# A nanobody interface on an Imm50 family immunity protein

The binder covers a surface of mostly β-strands on an Imm50 family immunity protein from Megamonas. These strands display acidic residues, arginines and tyrosines, and an adjoining loop exposes an isoleucine and a phenylalanine. All structures and binding outcomes described here come from computation, not experiment.

Target sequence: MWNEYVTNNYFLKKLYNKIPPLENIIIRDISIRNIFGSANDLEIEFEMPNFVDNVPEKWKKFNYNSIYIELDFYDIMDIFMETKQNFNYSSLKINKIDGIYQVKLNGKLCLHFKTEIEGYIQYIKGMKK

Starting nanobody (VHH): QVQLQESGGGLVQAGGSLRLSCAASGSISSIRFMGWYRQAPGKLRELVAAIAGNGKPYYADSVKGRFTISRDNAKNTVYLQMNSLKAEDTAVYYCNAYAKENRIVRNYWGQGTQVTVSS

This is the structural model for those sequences.
């Protein structure tokens, strides 16, 4: 499961009794950045299709109706990205094979890459559209 | 919006040490990197060190092995431990936060702190 291969997941574990797979997520933004000439990092922001089981008090106050998550990945390699149309819905899977994390997005966007470093949850935000 | 409060700096003899700190407040979830740049008179501002959300550090070659960047997530504060200081390290040191807000990249800067290394 993807959540086993990311760090900073304390809040995620409080929100869901059983953390859902990343199926039918809405891709909001993908950024690739060369870091100081030495490494490439990749950030993915997406919207979860699943409501949380345990609603934070702050989110109740504004009647949240959507959830945004950003995952950050560091020192990525073997980057492949292809789309023929505007991308929107996707699945995201993370596997660990021989000490290497393999990250794959499948949908109208095909994106895969590898890293030796666990992913990082930059934020989880309740939103009201 | 991100606000940065930096401290540390001053005058030190060559071979000495200093520790800089920088505390962030405001929209801290938007921050991707924090760190320091420095600028000597007549020169461009250059990266010294930065640290990512997961704690991965980055260093300029000129400071590698002598400077250590670290962070305290509970305080939203980063520290730059500067050891074995050289005259060439004399500069104004600026805290930086590299943030992404609503898909817009923004750089926030502290006011700068002078580090002077005397021989």
């Amino acid at each position: 499961m993807w959540n086993e291969y990311v760090t900073n997941n304390y809040f995620l574990k409080k929100l869901y009794n059983k953390i859902p797979p990343l199926e039918n997520i809405i891709i909001r933004d993908i950024s690739i950045r060369n870091i100081f000439g030495s490494a490439n990092d990749l950030e993915i922001e997406f919207e979860m299709p699943n409501f949380v089981d345990n609603v934070p008090e702050k989110w109740k106050k504004f009647n949240y109706n959507s959830i945004y998550i950003e995952l950050d990945f560091y020192d990525i390699m073997d980057i492949f990205m292809e789309t023929k149309q505007n991308f929107n819905y996707s699945s995201l899977k993370i596997n660990k094979i021989d000490g290497i994390y393999q990250v794959k997005l499948n949908g109208k966007l095909c994106l895969h890459f590898k890293t030796e470093i666990e992913g990082y949850i930059q934020y989880i935000k309740g939103m009201k559209k | 919006q991100v606000q940065l409060q930096e401290s540390g700096g001053g005058l030190v003899q060559a071979g000495g040490s200093l520790r800089l700190s920088c505390a962030a407040s405001g929209s801290i979830s938007s921050i991707r990197f924090m760190g320091w740049y420095r600028q000597a008179p007549g020169k461009l501002r250059e990266l010294v060190a930065a640290i990512a959300g997961n704690g991965k550090p980055y260093y300029a070659d000129s400071v590698k092995g002598r400077f250590t960047i670290s962070r305290d997530n509970a305080k939203n504060t980063v520290y730059l431990q500067m050891n074995s200081l050289k005259a060439e390290d004399t500069a104004v040191y600026y805290c930086n936060a590299y943030a992404k807000e609503n898909r817009i990249v923004r750089n926030y800067w502290g006011q700068g702190t002078q580090v002077t290394v005397s021989s």

Numbering is sequential along each chain and follows no antibody scheme. At the start, the binder's CDR1 meets target I35, E43, E70 and Q122. CDR2 extends from target F36 to Y74, D75 and Y120, while CDR3 reaches target R28, D29 and R33. Each round modifies the best design so far, and only improvements are carried forward.

## CDR2 and its neighbouring loops

Round 1 introduces Y58L/R103D, giving a predicted affinity that is severely compromised. Binder Y58 originally rests on target I35 and F36 and hydrogen-bonds to D41. Binder R103 lies against target R28 and D29, bonding to the backbone of R28 despite their like charges. The variant cannot be placed reliably on the target, and the loss cannot be assigned to either change.

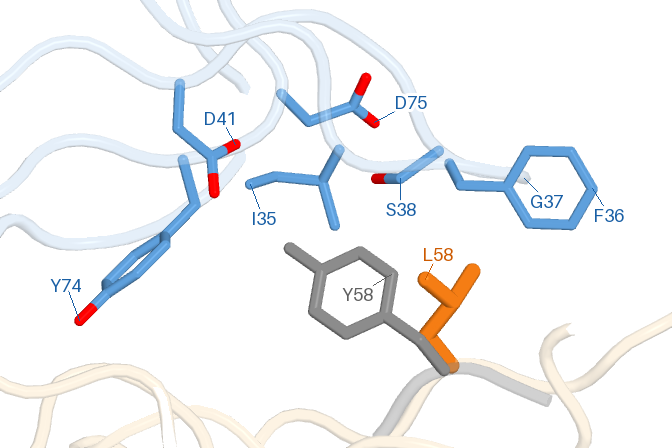
Y58L near target I35, F36 and D41, with the old side chain in gray, the new one in orange and target residues in blue. Dashes in these pictures mark polar contacts in a single prediction; the discussion ignores those that don't recur across predictions.

For A50F/N54Q in round 2, the computed result is a decrease in binding. Binder A50 touches target F36, and binder N54 lies against target Y74 and Y120. Both replacements are larger, so crowding is plausible, but there is no dependable model of the complex to confirm it.

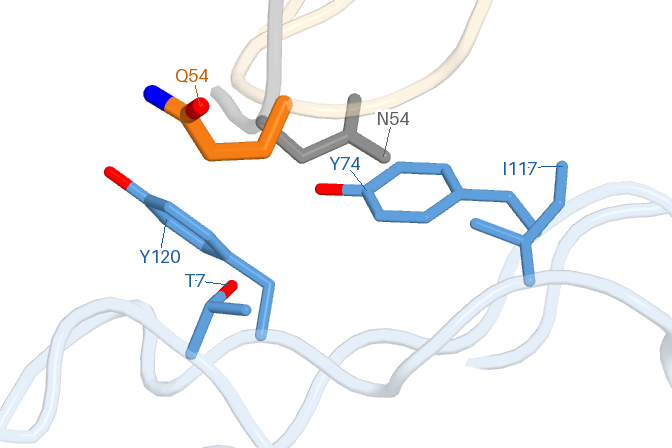
N54Q beside target Y74, I117 and Y120.

Under R32T/G53S in round 3, the predicted affinity hardly moves, and the starting design stays. Binder T32 still touches target Q122 but lacks the arginine's salt bridges to E43 and E70. Binder S53 keeps the backbone hydrogen bond to target Y120, packs against that residue and adds a hydrogen bond to Q122. These gains may offset the lost charge pairing.

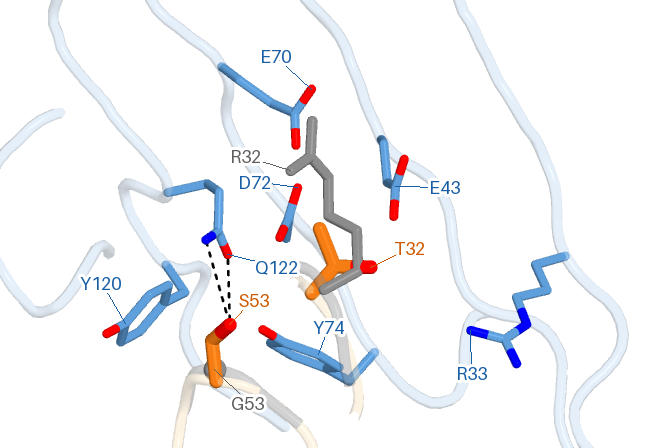
R32T/G53S with target E43, E70, Y120 and Q122.

In round 4, F33Y/N54A improves predicted affinity for the target, and both changes are carried forward. In CDR1, binder F33 contacts only target I35, whereas Y33 also meets target R33 and hydrogen-bonds to D41. Binder A54 preserves the packing against target Y74 and Y120. A hydroxyl reaching a carboxylate is an attractive explanation, although neither change is tested alone.

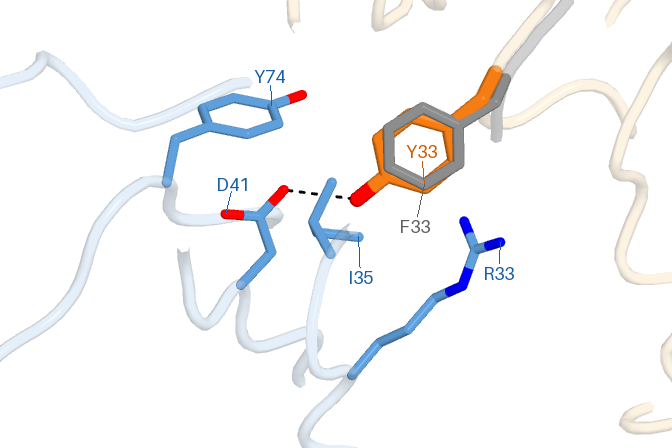
F33Y among target R33, I35, D41 and Y74.

Introduced into CDR2 in round 5, K56G gives a lower predicted affinity. The lysine forms a salt bridge with target D75 and leans on I117, while glycine makes no lasting contact. The position probably needs a side chain that reaches these target loop residues.

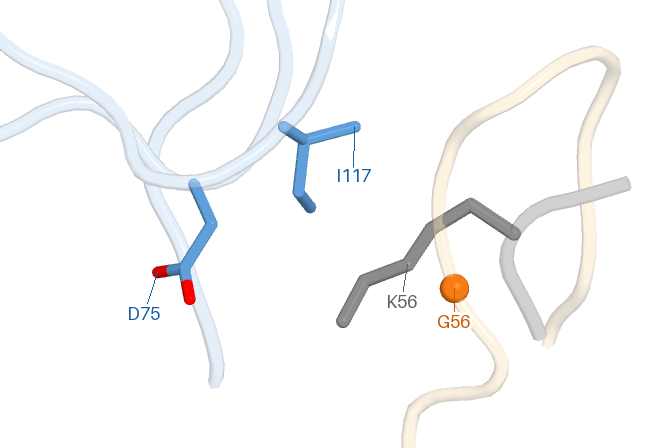
K56G opposite target D75 and I117.

## CDR1, CDR3 and the surface around target I35

The modelled effect of S29R/N102T in round 6 is a decrease in binding. In CDR1, the backbone hydrogen bond from binder S29 to target Q122 disappears, and the arginine finds no stable partner. Binder I31 also loses its bond to Q122, and binder K56 its salt bridge to target D75. CDR3 position 102 has no persistent contact before or after, which suggests a disturbance of CDR1 without proving it.

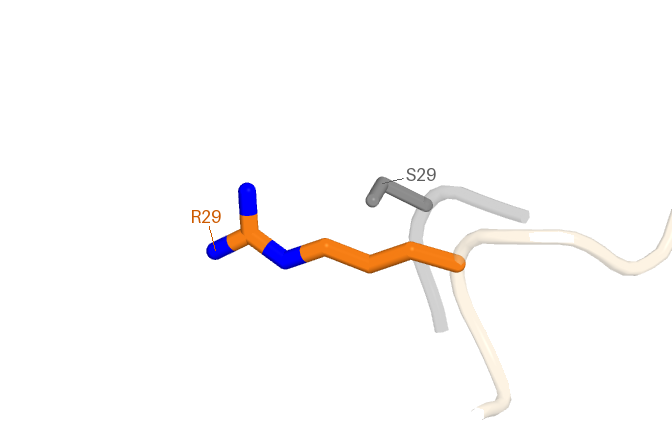
S29R, with no target residue close enough to be drawn.

With Y98F in round 7, the expected affinity stays about level, and the tyrosine is retained. Either ring at this CDR3 position lies against target R33, so the hydroxyl seems to contribute little. Binder K100 also comes near the like charge of that arginine, at no evident net cost.

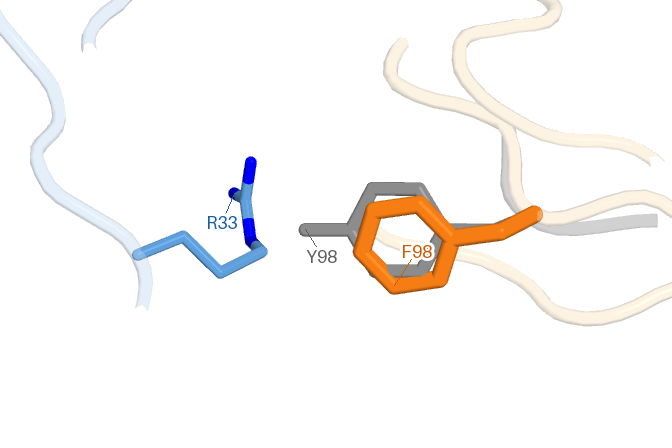
Y98F next to target R33.

In round 8, Y33W weakens predicted affinity. Tryptophan spreads over target I35, F36 and Y74 but gives up the tyrosine's contact with target R33 and its hydrogen bond to D41. The broader hydrophobic surface apparently does not compensate for a well-placed hydroxyl.

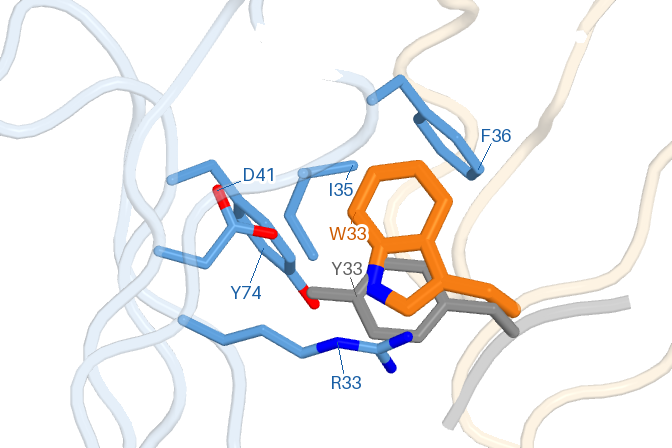
Y33W with target R33, I35, F36, D41 and Y74.

Round 9 introduces S29G, and predicted affinity is essentially conserved, so the serine stays. Glycine only grazes target Q122, and the backbone hydrogen bonds to it from binder positions 29 and 31 are lost. These bonds therefore look dispensable, and their loss alone is unlikely to explain round 6.

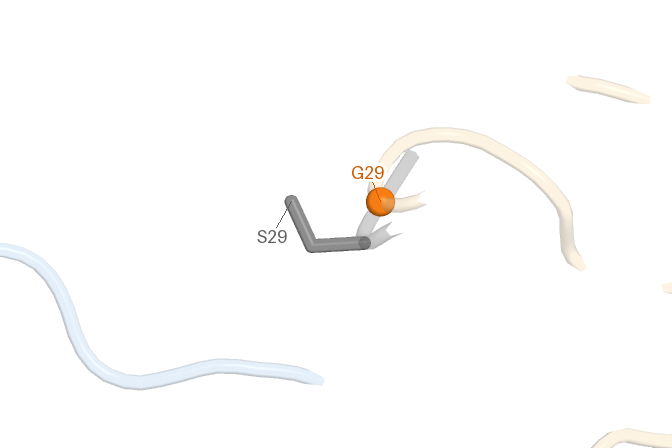
S29G, with no target residue within drawing range.

For Y33K in round 10, computed binding decreases. The lysine forms a salt bridge with target D41 and runs along I35, F36 and Y74. However, binder Y58 loses its own hydrogen bond to D41 and its contact with I35. A neutral tyrosine may share the carboxylate with Y58 more readily than a flexible cation does.

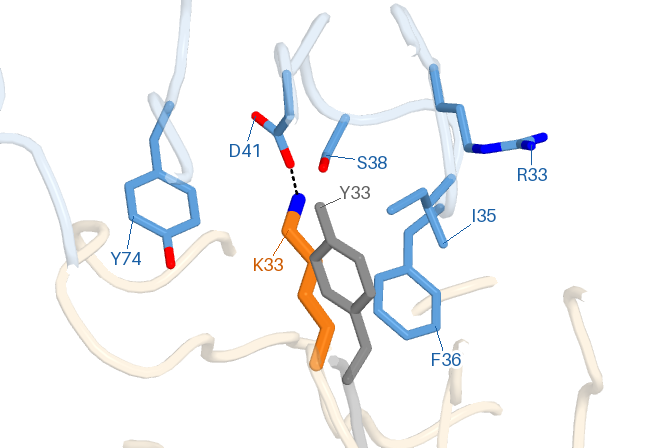
Y33K near target I35, F36, D41 and Y74.

Under V105L in round 11, the predicted affinity moves upward, and the leucine is kept. Neither residue at this CDR3 position holds a steady target contact in this comparison, so direct contacts do not explain the gain. The effect may be indirect: binder Y33 gains contact with target F36, binder Y98 shifts from target R33 to I35, and binder Y58 leaves I35.

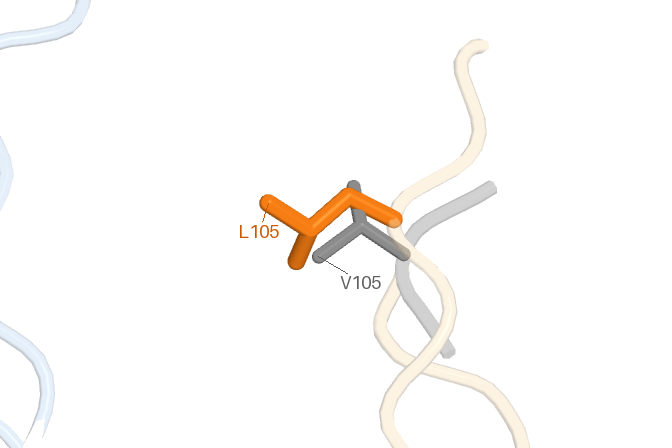
V105L, with no target residue near enough to be shown.

In round 12, Y33R sharply weakens predicted affinity. The tyrosine it replaces sits against target I35 and F36 and bonds to D41, and the variant has no trustworthy bound arrangement. As with lysine, a positive charge seems a poor substitute for the phenol ring, perhaps partly because the target's own R33 is nearby.

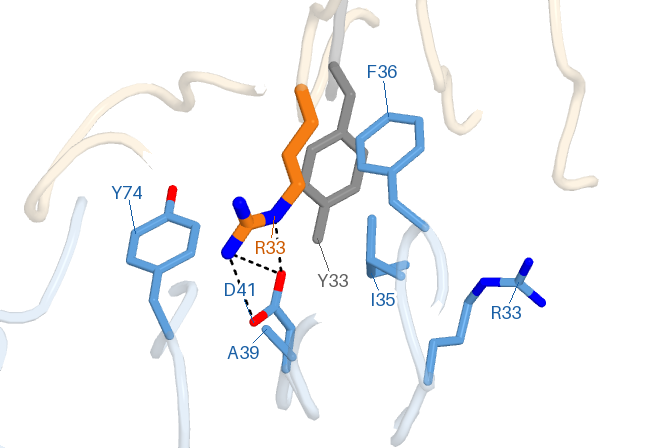
Binder Y33R amid target R33, I35, F36 and D41.

## The target's tyrosines and acidic patch

Introduced into CDR2 in round 13, G53Y gives a greatly reduced predicted affinity. Glycine scarcely reaches target Y120, whereas tyrosine packs against it. Elsewhere, binder Y33 leaves target F36, binder Y98 returns from target I35 to R33, and binder I31 loses its backbone bond to target Q122. Accommodating the ring probably displaces the binder, so a new local contact can accompany a poorer overall fit.

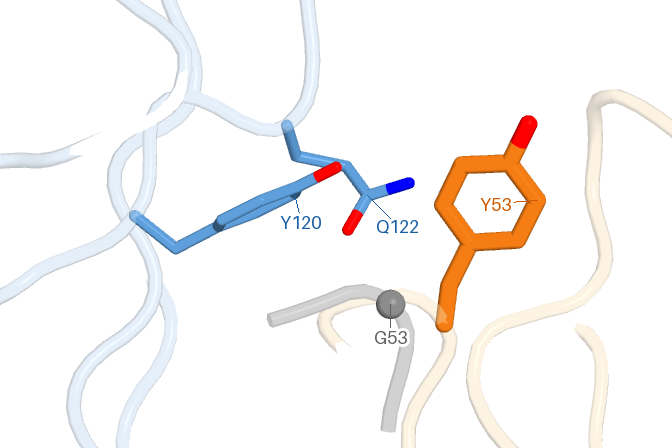
G53Y beside target Y120 and Q122.

The computed outcome for G53K/Y98F in round 14 is a decrease in binding. Binder K53 only brushes target Y120 and Q122, the ring at binder position 98 moves from target I35 to R33, and binder Y33 and A50 lose contact with target F36. Since Y98F alone is neutral in an earlier background, the lysine is the likelier cause, consistent with limited room at position 53.

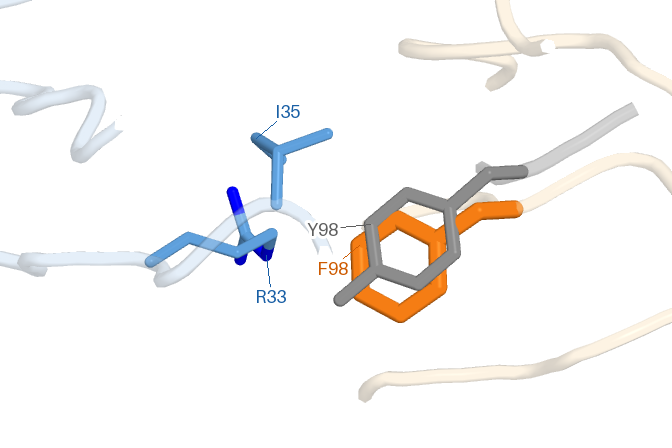
Y98F with target R33 and I35.

Under R32H/K100E in round 15, the predicted affinity falls steeply. Beforehand, binder R32 forms salt bridges with target E43 and E70, and binder K100 in CDR3 with target D29 and E43. Histidine substitutes hydrogen bonds for the arginine's bridges, while the glutamate pairs with target K125 instead. Together the changes probably spoil the charge match with the acidic strands.

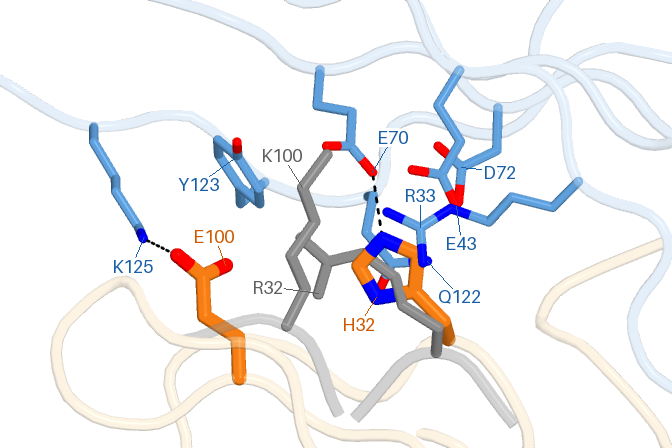
R32H/K100E near target E43, E70, Q122 and K125.

In round 16, K56F improves predicted affinity and is carried forward. The lysine's salt bridge to target D75 is lost, but the phenyl ring lies against Y74, D75 and I117. Binder Y98 gains contact with target F36, and binder K100 gains a bridge to target E70 as binder R32 loses its bridge to E43. Read alongside K56G, this suggests that filling the space at position 56 matters more than charge.

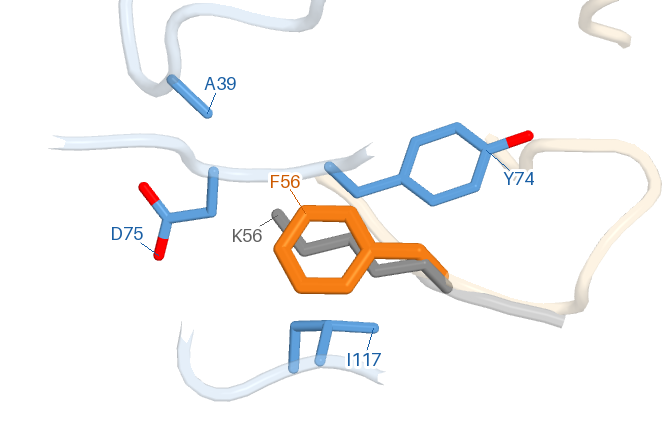
K56F among target A39, Y74, D75 and I117.

For R32S/Y58L in round 17, modelled binding shows a large decrease. Serine loses the arginine's salt bridge to target E70 and only skims Q122. Leucine keeps contact with target F36 but lacks the tyrosine's packing against A39 and D41 and its hydrogen bond to D41. The similar result in round 1 casts suspicion on Y58L, though neither round isolates it.

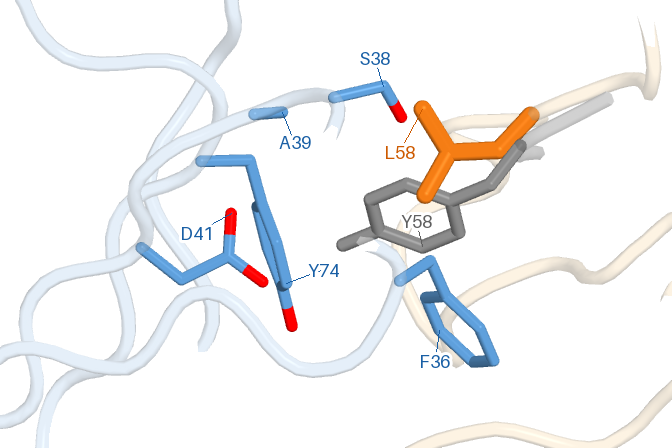
Y58L near target F36, A39 and D41.

With R32E/F56A in round 18, the expected affinity drops markedly. Binder R32 pairs with target E70 before the change, and binder F56 covers target Y74, D75 and I117. No reliable complex emerges for the variant, so charge repulsion and lost packing remain inferences whose shares cannot be separated.

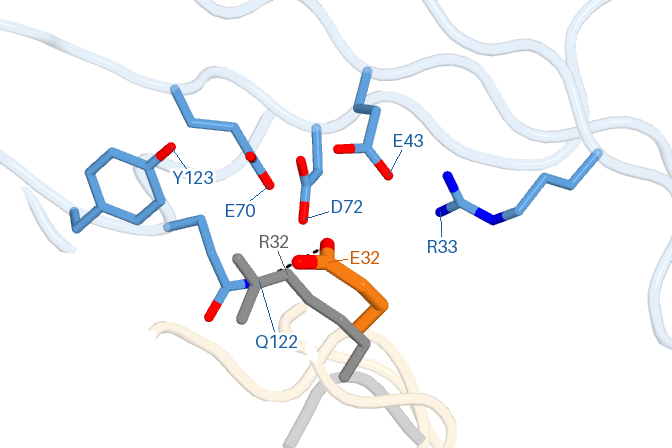
R32E with target E43, E70, D72 and Q122.

## The interface as a whole

The best design overall carries F33Y/N54A/K56F/V105L. Its predicted binding is far better than that of the starting nanobody, and its interface is modelled with moderate confidence.

Final sequence: QVQLQESGGGLVQAGGSLRLSCAASGSISSIRYMGWYRQAPGKLRELVAAIAGAGFPYYADSVKGRFTISRDNAKNTVYLQMNSLKAEDTAVYYCNAYAKENRILRNYWGQGTQVTVSS

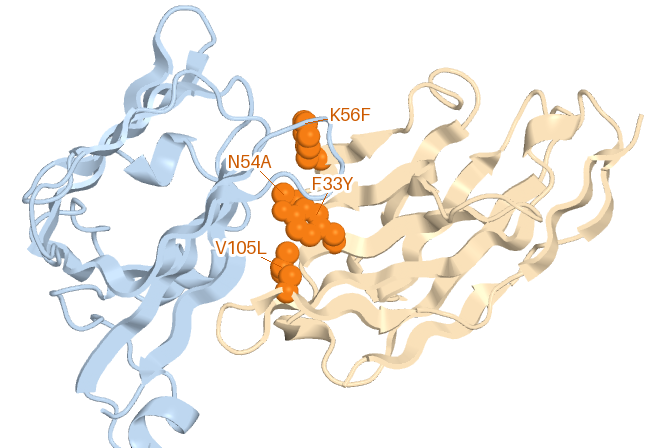
The final complex, with the target in pale blue, the binder in pale orange and the side chains that differ from the start as orange spheres.

The predictions favor a binder that surrounds target I35 and F36 with aromatic and aliphatic side chains. Tyrosines at binder positions 33 and 58 combine packing on this loop with hydrogen bonds to target D41, supported by binder L47, A50 and an aromatic ring at 98. Leucine is preferred to valine at 105, and in the final model it touches target R33 and I35.

In CDR2, the preference is for phenylalanine at 56, against target Y74, D75 and I117, with small residues at 52 to 54 beside target Y74 and Y120. Over the acidic strands, the favored design keeps positive side chains: binder R32 pairs with target E70, binder K100 with target E43 and E70, and binder R103 with target E45. Their individual importance is unresolved, and R32T is tolerated alongside G53S.

The predictions argue most directly against tryptophan, lysine or arginine at binder position 33, tyrosine at 53 and glycine at 56. On the weaker evidence of paired changes, they also disfavor lysine at 53, leucine at 58, enlarging positions 50 and 54 together, and placing acidic residues opposite the target's acidic patch.